# Designing a minibinder against the bacterial ribonuclease P protein

The target was the protein component of bacterial ribonuclease P, the enzyme that trims the 5′ ends of precursor tRNAs. The site comprised an exposed β-strand, an adjoining hydrophobic patch, and arginine-rich helices and loops.

Target sequence: MLPRRHRLSLRKDADAIYREGKRIQGKYFAIIVADQKEKSNTKIAVVVSRKVAKLAVERNRLRRRATQAIRLHLNELENGYNIICTAGKASGNASFDQLHESILNDLKNTGVVMEK

Starting 77-residue binder: MKYELKATFEKDGQTYSIIMTLFKEDGFDDALFELENLDTGDGVDIEFPIDNFEEYTEEDKEELRNSIIDFMIKLIQ

Co-folded model of the target and the binder:
Amino acid sequence: MLPRRHRLSLRKDADAIYREGKRIQGKYFAIIVADQKEKSNTKIAVVVSRKVAKLAVERNRLRRRATQAIRLHLNELENGYNIICTAGKASGNASFDQLHESILNDLKNTGVVMEK
Amino acid sequence: MKYELKATFEKDGQTYSIIMTLFKEDGFDDALFELENLDTGDGVDIEFPIDNFEEYTEEDKEELRNSIIDFMIKLIQ
Repeated sequence: MLPRRHRLSLRKDADAIYREGKRIQGKYFAIIVADQKEKSNTKIAVVVSRKVAKLAVERNRLRRRATQAIRLHLNELENGYNIICTAGKASGNASFDQLHESILNDLKNTGVVMEK
Repeated sequence: MKYELKATFEKDGQTYSIIMTLFKEDGFDDALFELENLDTGDGVDIEFPIDNFEEYTEEDKEELRNSIIDFMIKLIQ
């Protein structure tokens, strides 16, 4: 899905990201952005609320679709961030184009998208 | 290859279920976590990379599963 260098492991850093991160609420996603202690590739995790769908297979499908939407814009992201994107209830009925357009706008609003 | 570990536990007067699935996808090791509050129905699913889970002992697997619980509970509060 995402290249390994852009996959955020939540094993050790999740609490710090949750506590210290800047929060942006979009239409389909709640996004938390935190600075990395030592700057490297920006790393992203996609989290899915059970409110999105009752069946785990449907939540897994949504997580993969949201991840693919992010992948299309990896080259546009500044380095040095840890990002948690949580898909909420509204995303369960969204098309890929809706998810894609929304998450790009949300990322721009967090300030992680490079200026050209 | 795939390995699943389930647990039910109580915290702050509520009952939770967690399922951890360890698997390989595209040549990389990953962990998927599904947490549910059985009293409310709230929950979240998280997936992130891990390393060489084939070398994990049963204790390593339980430790990994337990390491993310508090964060996942915060996400649903």

Every structure and binding outcome described here was computed, and none was measured.

Initially, the binder's fourth strand paired its backbone with target Val48 and Arg50. Its helix lay against target Leu10, Ala14 and Tyr18, and its acidic side chains met the surrounding arginines. All mutations were made in the binder.

## Round 1

Valine in place of Ile50, asparagine in place of Asp51 and asparagine in place of Lys74 left predicted binding about unchanged, and were not kept. Salt bridges to target Arg4 and Asp15 disappeared, but Val50 retained a backbone hydrogen bond to target Arg4 and Asn74 made one to target Tyr18. Neither bridge appeared essential.

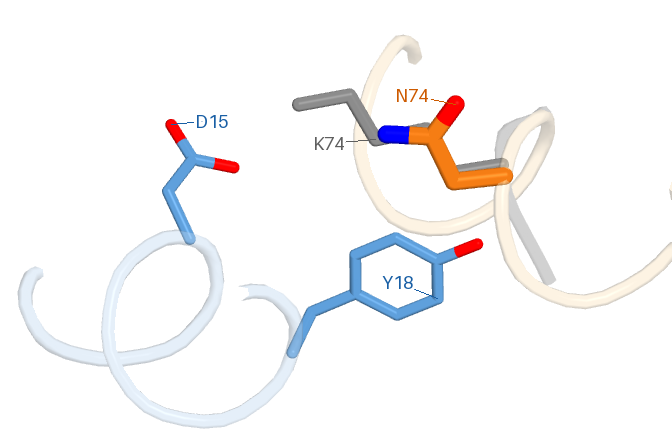
Asparagine (orange) in place of Lys74 (gray), with target Asp15 and Tyr18 (blue). Only one of the repeated predictions is pictured each time, with dashes for its possible hydrogen bonds; the text follows the consensus of the predictions, so the two can differ.

## Round 2

With leucine in place of Glu36, histidine in place of Ile50 and glutamate in place of Asp51, the design scored far below the start. The original residues had bonded to target Arg50 and Arg4. Leucine cannot make Glu36's polar contact, a possible cause, but the complex was too uncertain to reveal new contacts.

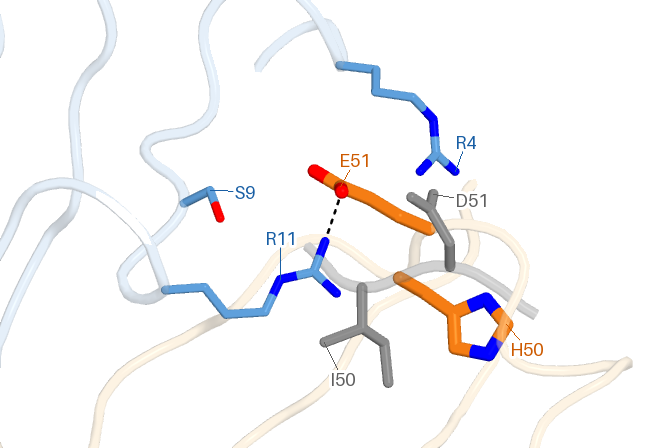
Glutamate in place of Asp51 and histidine in place of Ile50, with target Arg4, Ser9 and Arg11.

## Round 3

Valine in place of Leu32 and alanine in place of Val44 greatly reduced predicted binding. Val44, on the pairing strand, had rested against target Val47, which alanine only grazed. Position 32 stayed marginal to the interface, so lost hydrophobic packing at 44 was the likelier explanation.

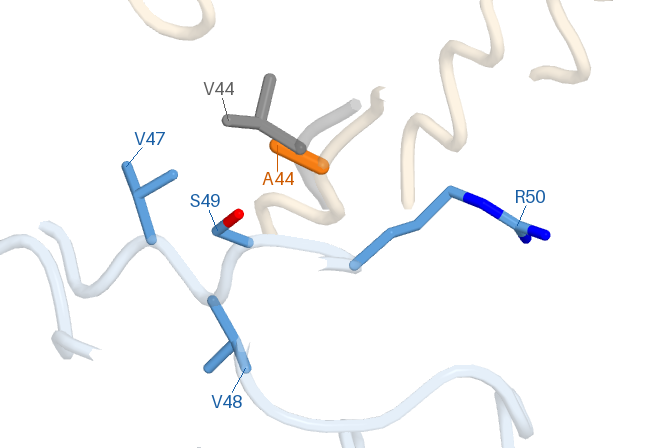
Alanine in place of Val44, with target Val47, Val48, Ser49 and Arg50.

## Round 4

A variant with aspartate in place of Glu36, serine in place of Asp42 and tyrosine in place of Glu47 was predicted to bind far worse. The glutamates had formed salt bridges with target Arg50 and Arg63. A shorter acid and a bulky ring may have fitted those arginines poorly, though the binder could not be placed reliably.

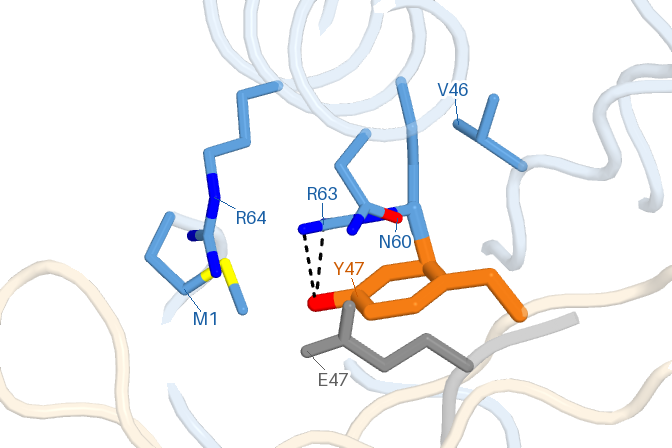
Tyrosine in place of Glu47, with target Asn60, Arg63 and Arg64.

## Round 5

Isoleucine in place of Glu34 and lysine in place of Asp45 sharply reduced predicted binding. Both acids had paired with target Arg59. No dependable pose emerged, but removing two negative charges and adding a positive one plausibly turned attraction into repulsion.

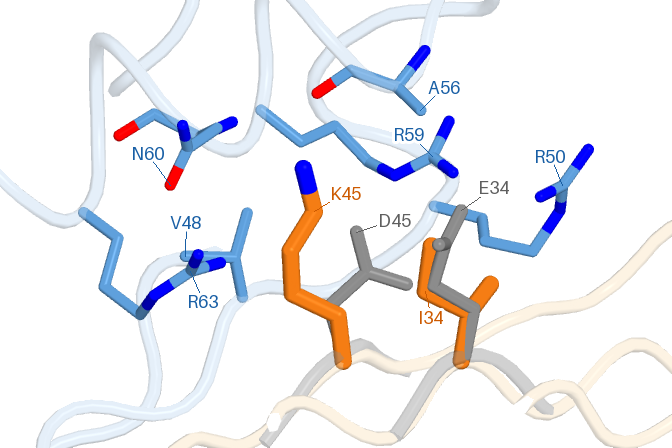
Lysine in place of Asp45 and isoleucine in place of Glu34, laid onto the earlier design's pose, with target Val48, Arg50 and Arg59.

## Round 6

Valine in place of Leu35, alanine in place of Gly41 and asparagine in place of Asp42 scored far below the starting design. These strand positions had little target contact before or after, leaving the drop unexplained locally. Farther away, binder Glu25 and Ile50 lost their bonds to target Arg64 and Arg4, perhaps reflecting a shifted fit.

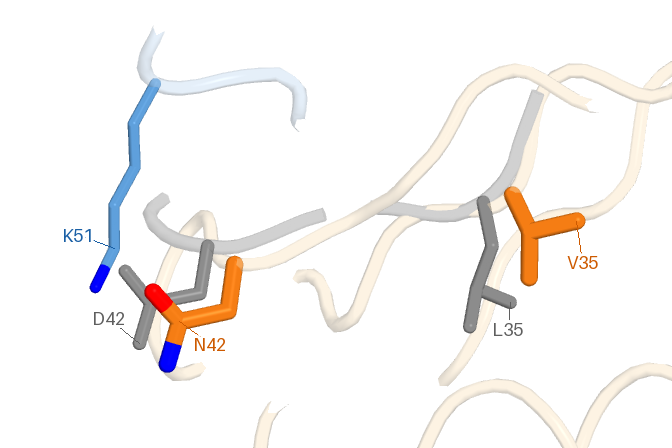
Asparagine in place of Asp42 and valine in place of Leu35, with target Lys51.

## Round 7

With arginine in place of Glu36 and phenylalanine in place of both Leu64 and Ile68, predicted binding was greatly reduced. The new helix rings preserved packing against target Arg11 and Leu10, but Arg36 put a positive charge beside target Arg50, where a salt bridge had been. Repulsion probably contributed, and the added bulk may have too.

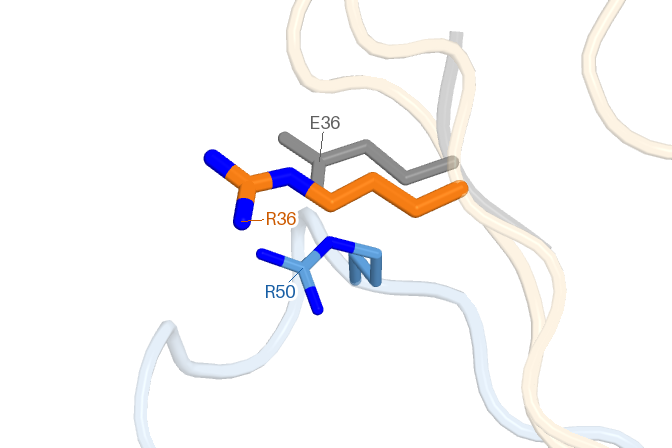
Arginine in place of Glu36, with target Arg50.

## Round 8

Aspartate in place of Glu34, leucine in place of Lys74 and phenylalanine in place of Leu75 gave a design predicted to bind much worse. Asp34 still paired with target Arg59, and Phe75 still lay against target Tyr18 and Val47. The salt bridge to target Asp15 was lost, but round 1 had tolerated that, so the contacts offered no clear cause.

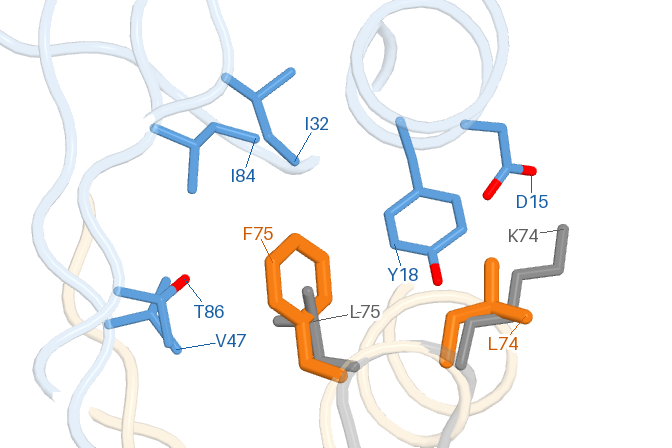
Phenylalanine in place of Leu75 and leucine in place of Lys74, with target Asp15, Tyr18, Val47 and Ile84.

## Round 9

Aspartate in place of Glu25 and tryptophan in place of Phe28 reduced predicted binding. The shorter acid no longer bridged to target Arg64, while tryptophan leaned on target Arg4 as phenylalanine had. Binder Lys74 also lost its packing against target Tyr18. Neither mutation could be singled out.

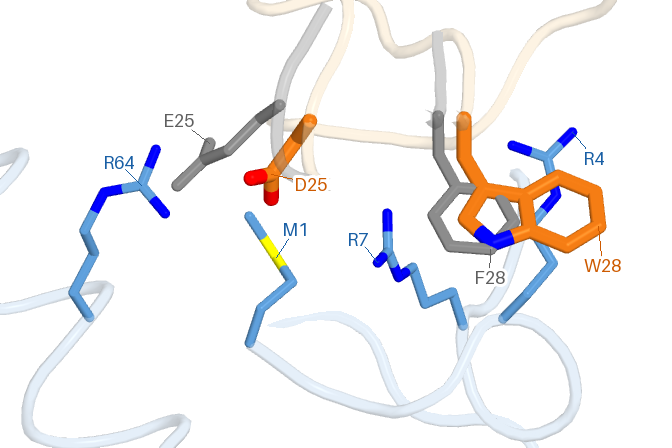
Aspartate in place of Glu25 and tryptophan in place of Phe28, with target Met1, Arg4, Arg7 and Arg64.

## Round 10

With glutamine in place of both Glu25 and Glu36, predicted binding was essentially unchanged, and the start remained the best design so far. Salt bridges to target Arg64 and Arg50 gave way to Gln25 packing against target Met1 and Gln36 hydrogen-bonding to target Arg50. Neither position seemed to require a charge.

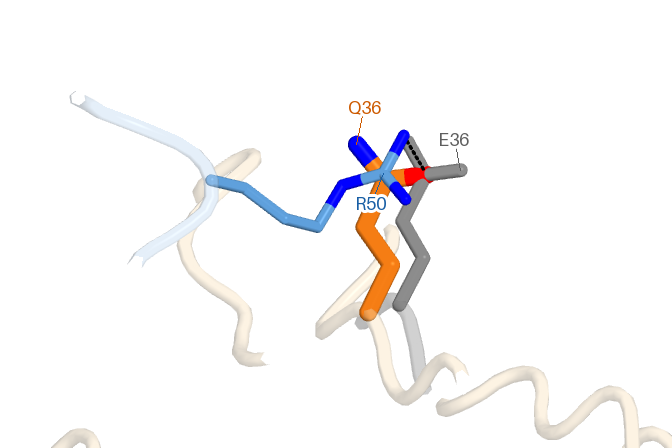
Glutamine in place of Glu36, with target Arg50.

## Round 11

Alanine in place of Gly43, tyrosine in place of Phe48 and phenylalanine in place of Leu75 scored far below the start. Gly43 had paired its backbone with target Arg50, and Phe48 had covered target Ser9, Leu10 and Arg11. All three mutations added bulk at the interface, suggesting crowding, but there was no trustworthy pose to check.

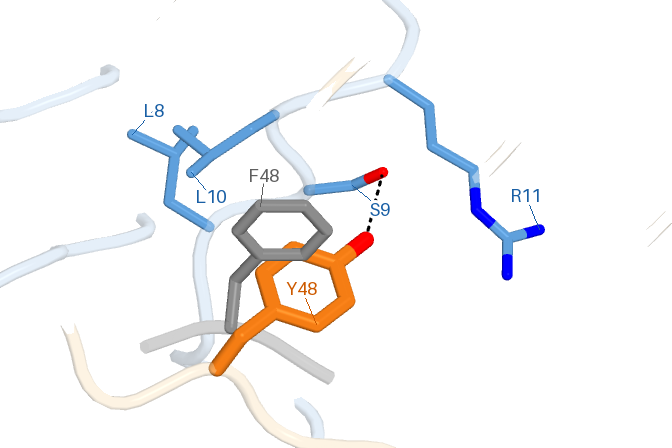
Tyrosine in place of Phe48, with target Leu8, Ser9, Leu10 and Arg11.

## Round 12

Aspartate in place of Glu36, glutamate in place of Asp42 and histidine in place of Glu47 strongly reduced predicted binding. As in round 4, the partner of target Arg50 was shortened, that of target Arg63 became a ring, and the pose was uncertain. One or both arginines may prefer a long, flexible polar partner.

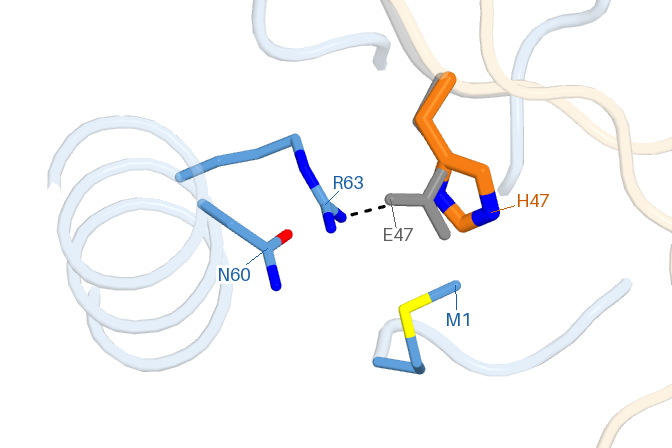
Histidine in place of Glu47, with target Met1, Asn60 and Arg63.

## Round 13

Valine in place of Ile46 and glutamine in place of Glu47 improved predicted binding, and both were carried forward. Val46 kept contact with target Val47 but released target Leu10, which binder Phe71 now touched. Gln47 replaced the salt bridge to target Arg63 with a hydrogen bond. Binder Pro49 gained contacts with target Leu8 and Ser9, so the pair may have seated the strand better.

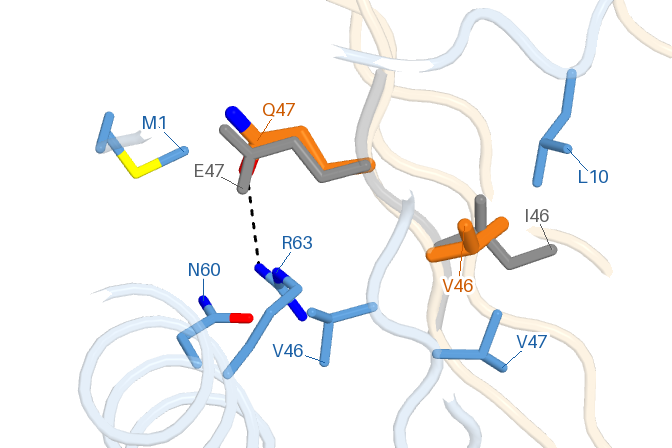
Glutamine in place of Glu47 and valine in place of Ile46, with target Leu10, Val47 and Arg63.

## Round 14

With lysine in place of Leu64 and leucine in place of Phe71, the variant scored far below the best design so far. Lys64 exchanged packing against target Arg11 for a close approach of like charges. Leu71 still reached target Leu10 and Ala14, but not target Tyr18 or Ile84. Both repulsion and poorer hydrophobic coverage could have mattered.

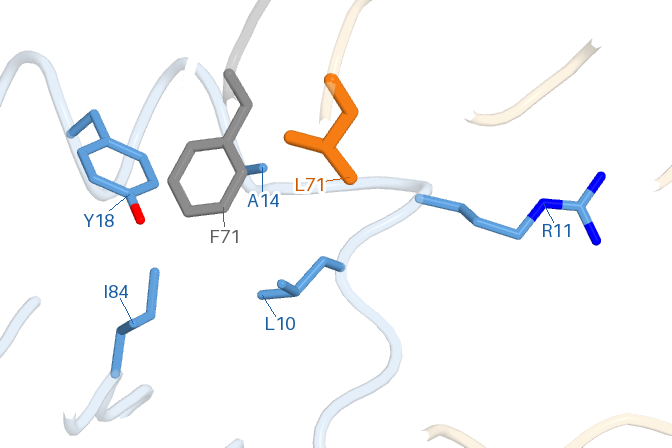
Leucine in place of Phe71, with target Leu10, Ala14, Tyr18 and Ile84.

## Round 15

Glutamine in place of Glu36, leucine in place of Ile50 and threonine in place of Leu64 improved predicted binding over round 13, and all were kept. Gln36 hydrogen-bonded to target Arg50, whose salt bridge passed to binder Asp45. Position 50 traded its backbone bond to target Arg4 for packing against target Arg11, which Thr64 now only brushed. The gain may have come from this combined exchange of partners.

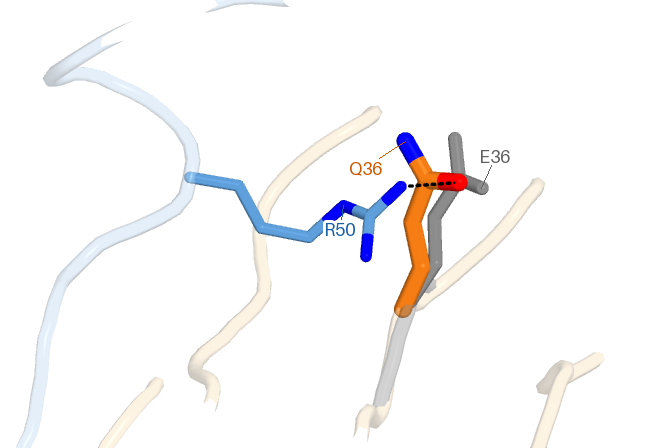
Glutamine in place of Glu36, with target Arg50.

## Round 16

A design with leucine in place of Val44, isoleucine in place of Val46 and aspartate in place of Glu54 was predicted to bind worse than that of round 15. Both larger residues still met target Val47, Leu44 also reached target Ser49, and position 54 still had no lasting contact. Binder Glu25 and Asp30 lost salt bridges to target Arg64 and Arg4, perhaps because the bulkier strand shifted the binder.

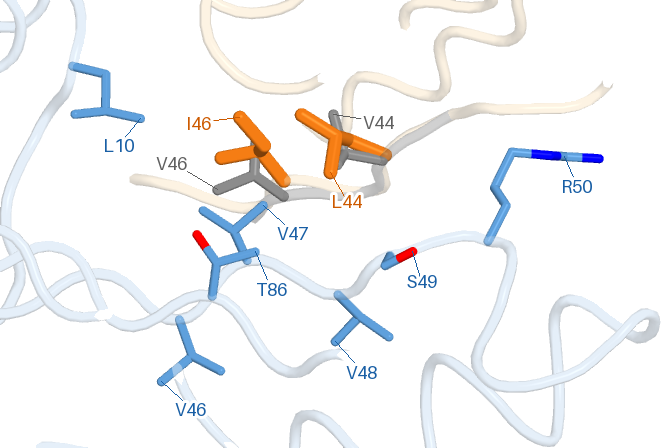
Leucine in place of Val44 and isoleucine in place of Val46, with target Leu10, Val47 and Ser49.

## The final design

The best design overall came from round 15. It carried Gln36, Val46, Gln47, Leu50 and Thr64, had a confidently modelled interface, and was predicted to bind better than the start.

Final sequence: MKYELKATFEKDGQTYSIIMTLFKEDGFDDALFELQNLDTGDGVDVQFPLDNFEEYTEEDKEETRNSIIDFMIKLIQ

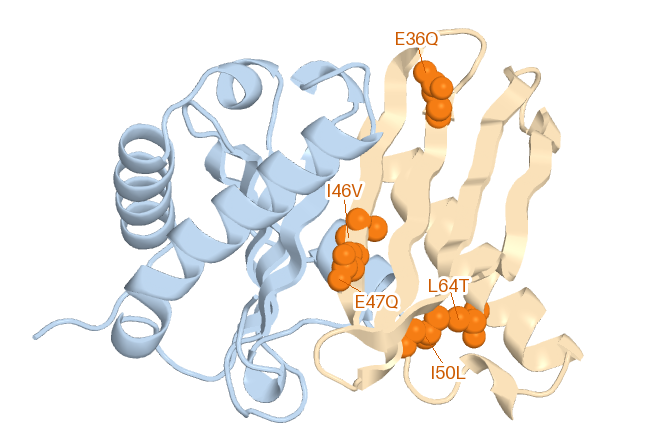
The final complex, with the target pale blue, the binder pale orange and side chains that differ from the start as orange spheres.

## What this target wants from a binder

The predictions favored a binder strand paired through Gly43 and Asp45 to the target backbone, with valines at 44 and 46 against target Val47. Binder Phe48, Phe71 and Leu75 covered the patch around target Leu10 and Tyr18, while Leu50, accompanied by a small Thr64, packed against target Arg11. They also favored an acid at 45 facing target Arg50 and Arg59, although neutral glutamine served well at binder positions 36 and 47.

The predictions disfavored designs with positive charges at binder positions 36, 45 or 64, aspartate or leucine at 36, rings at 47, alanine or leucine at 44, leucine at 71, or phenylalanine at 75. Because every round combined mutations, each single-position preference remained an inference.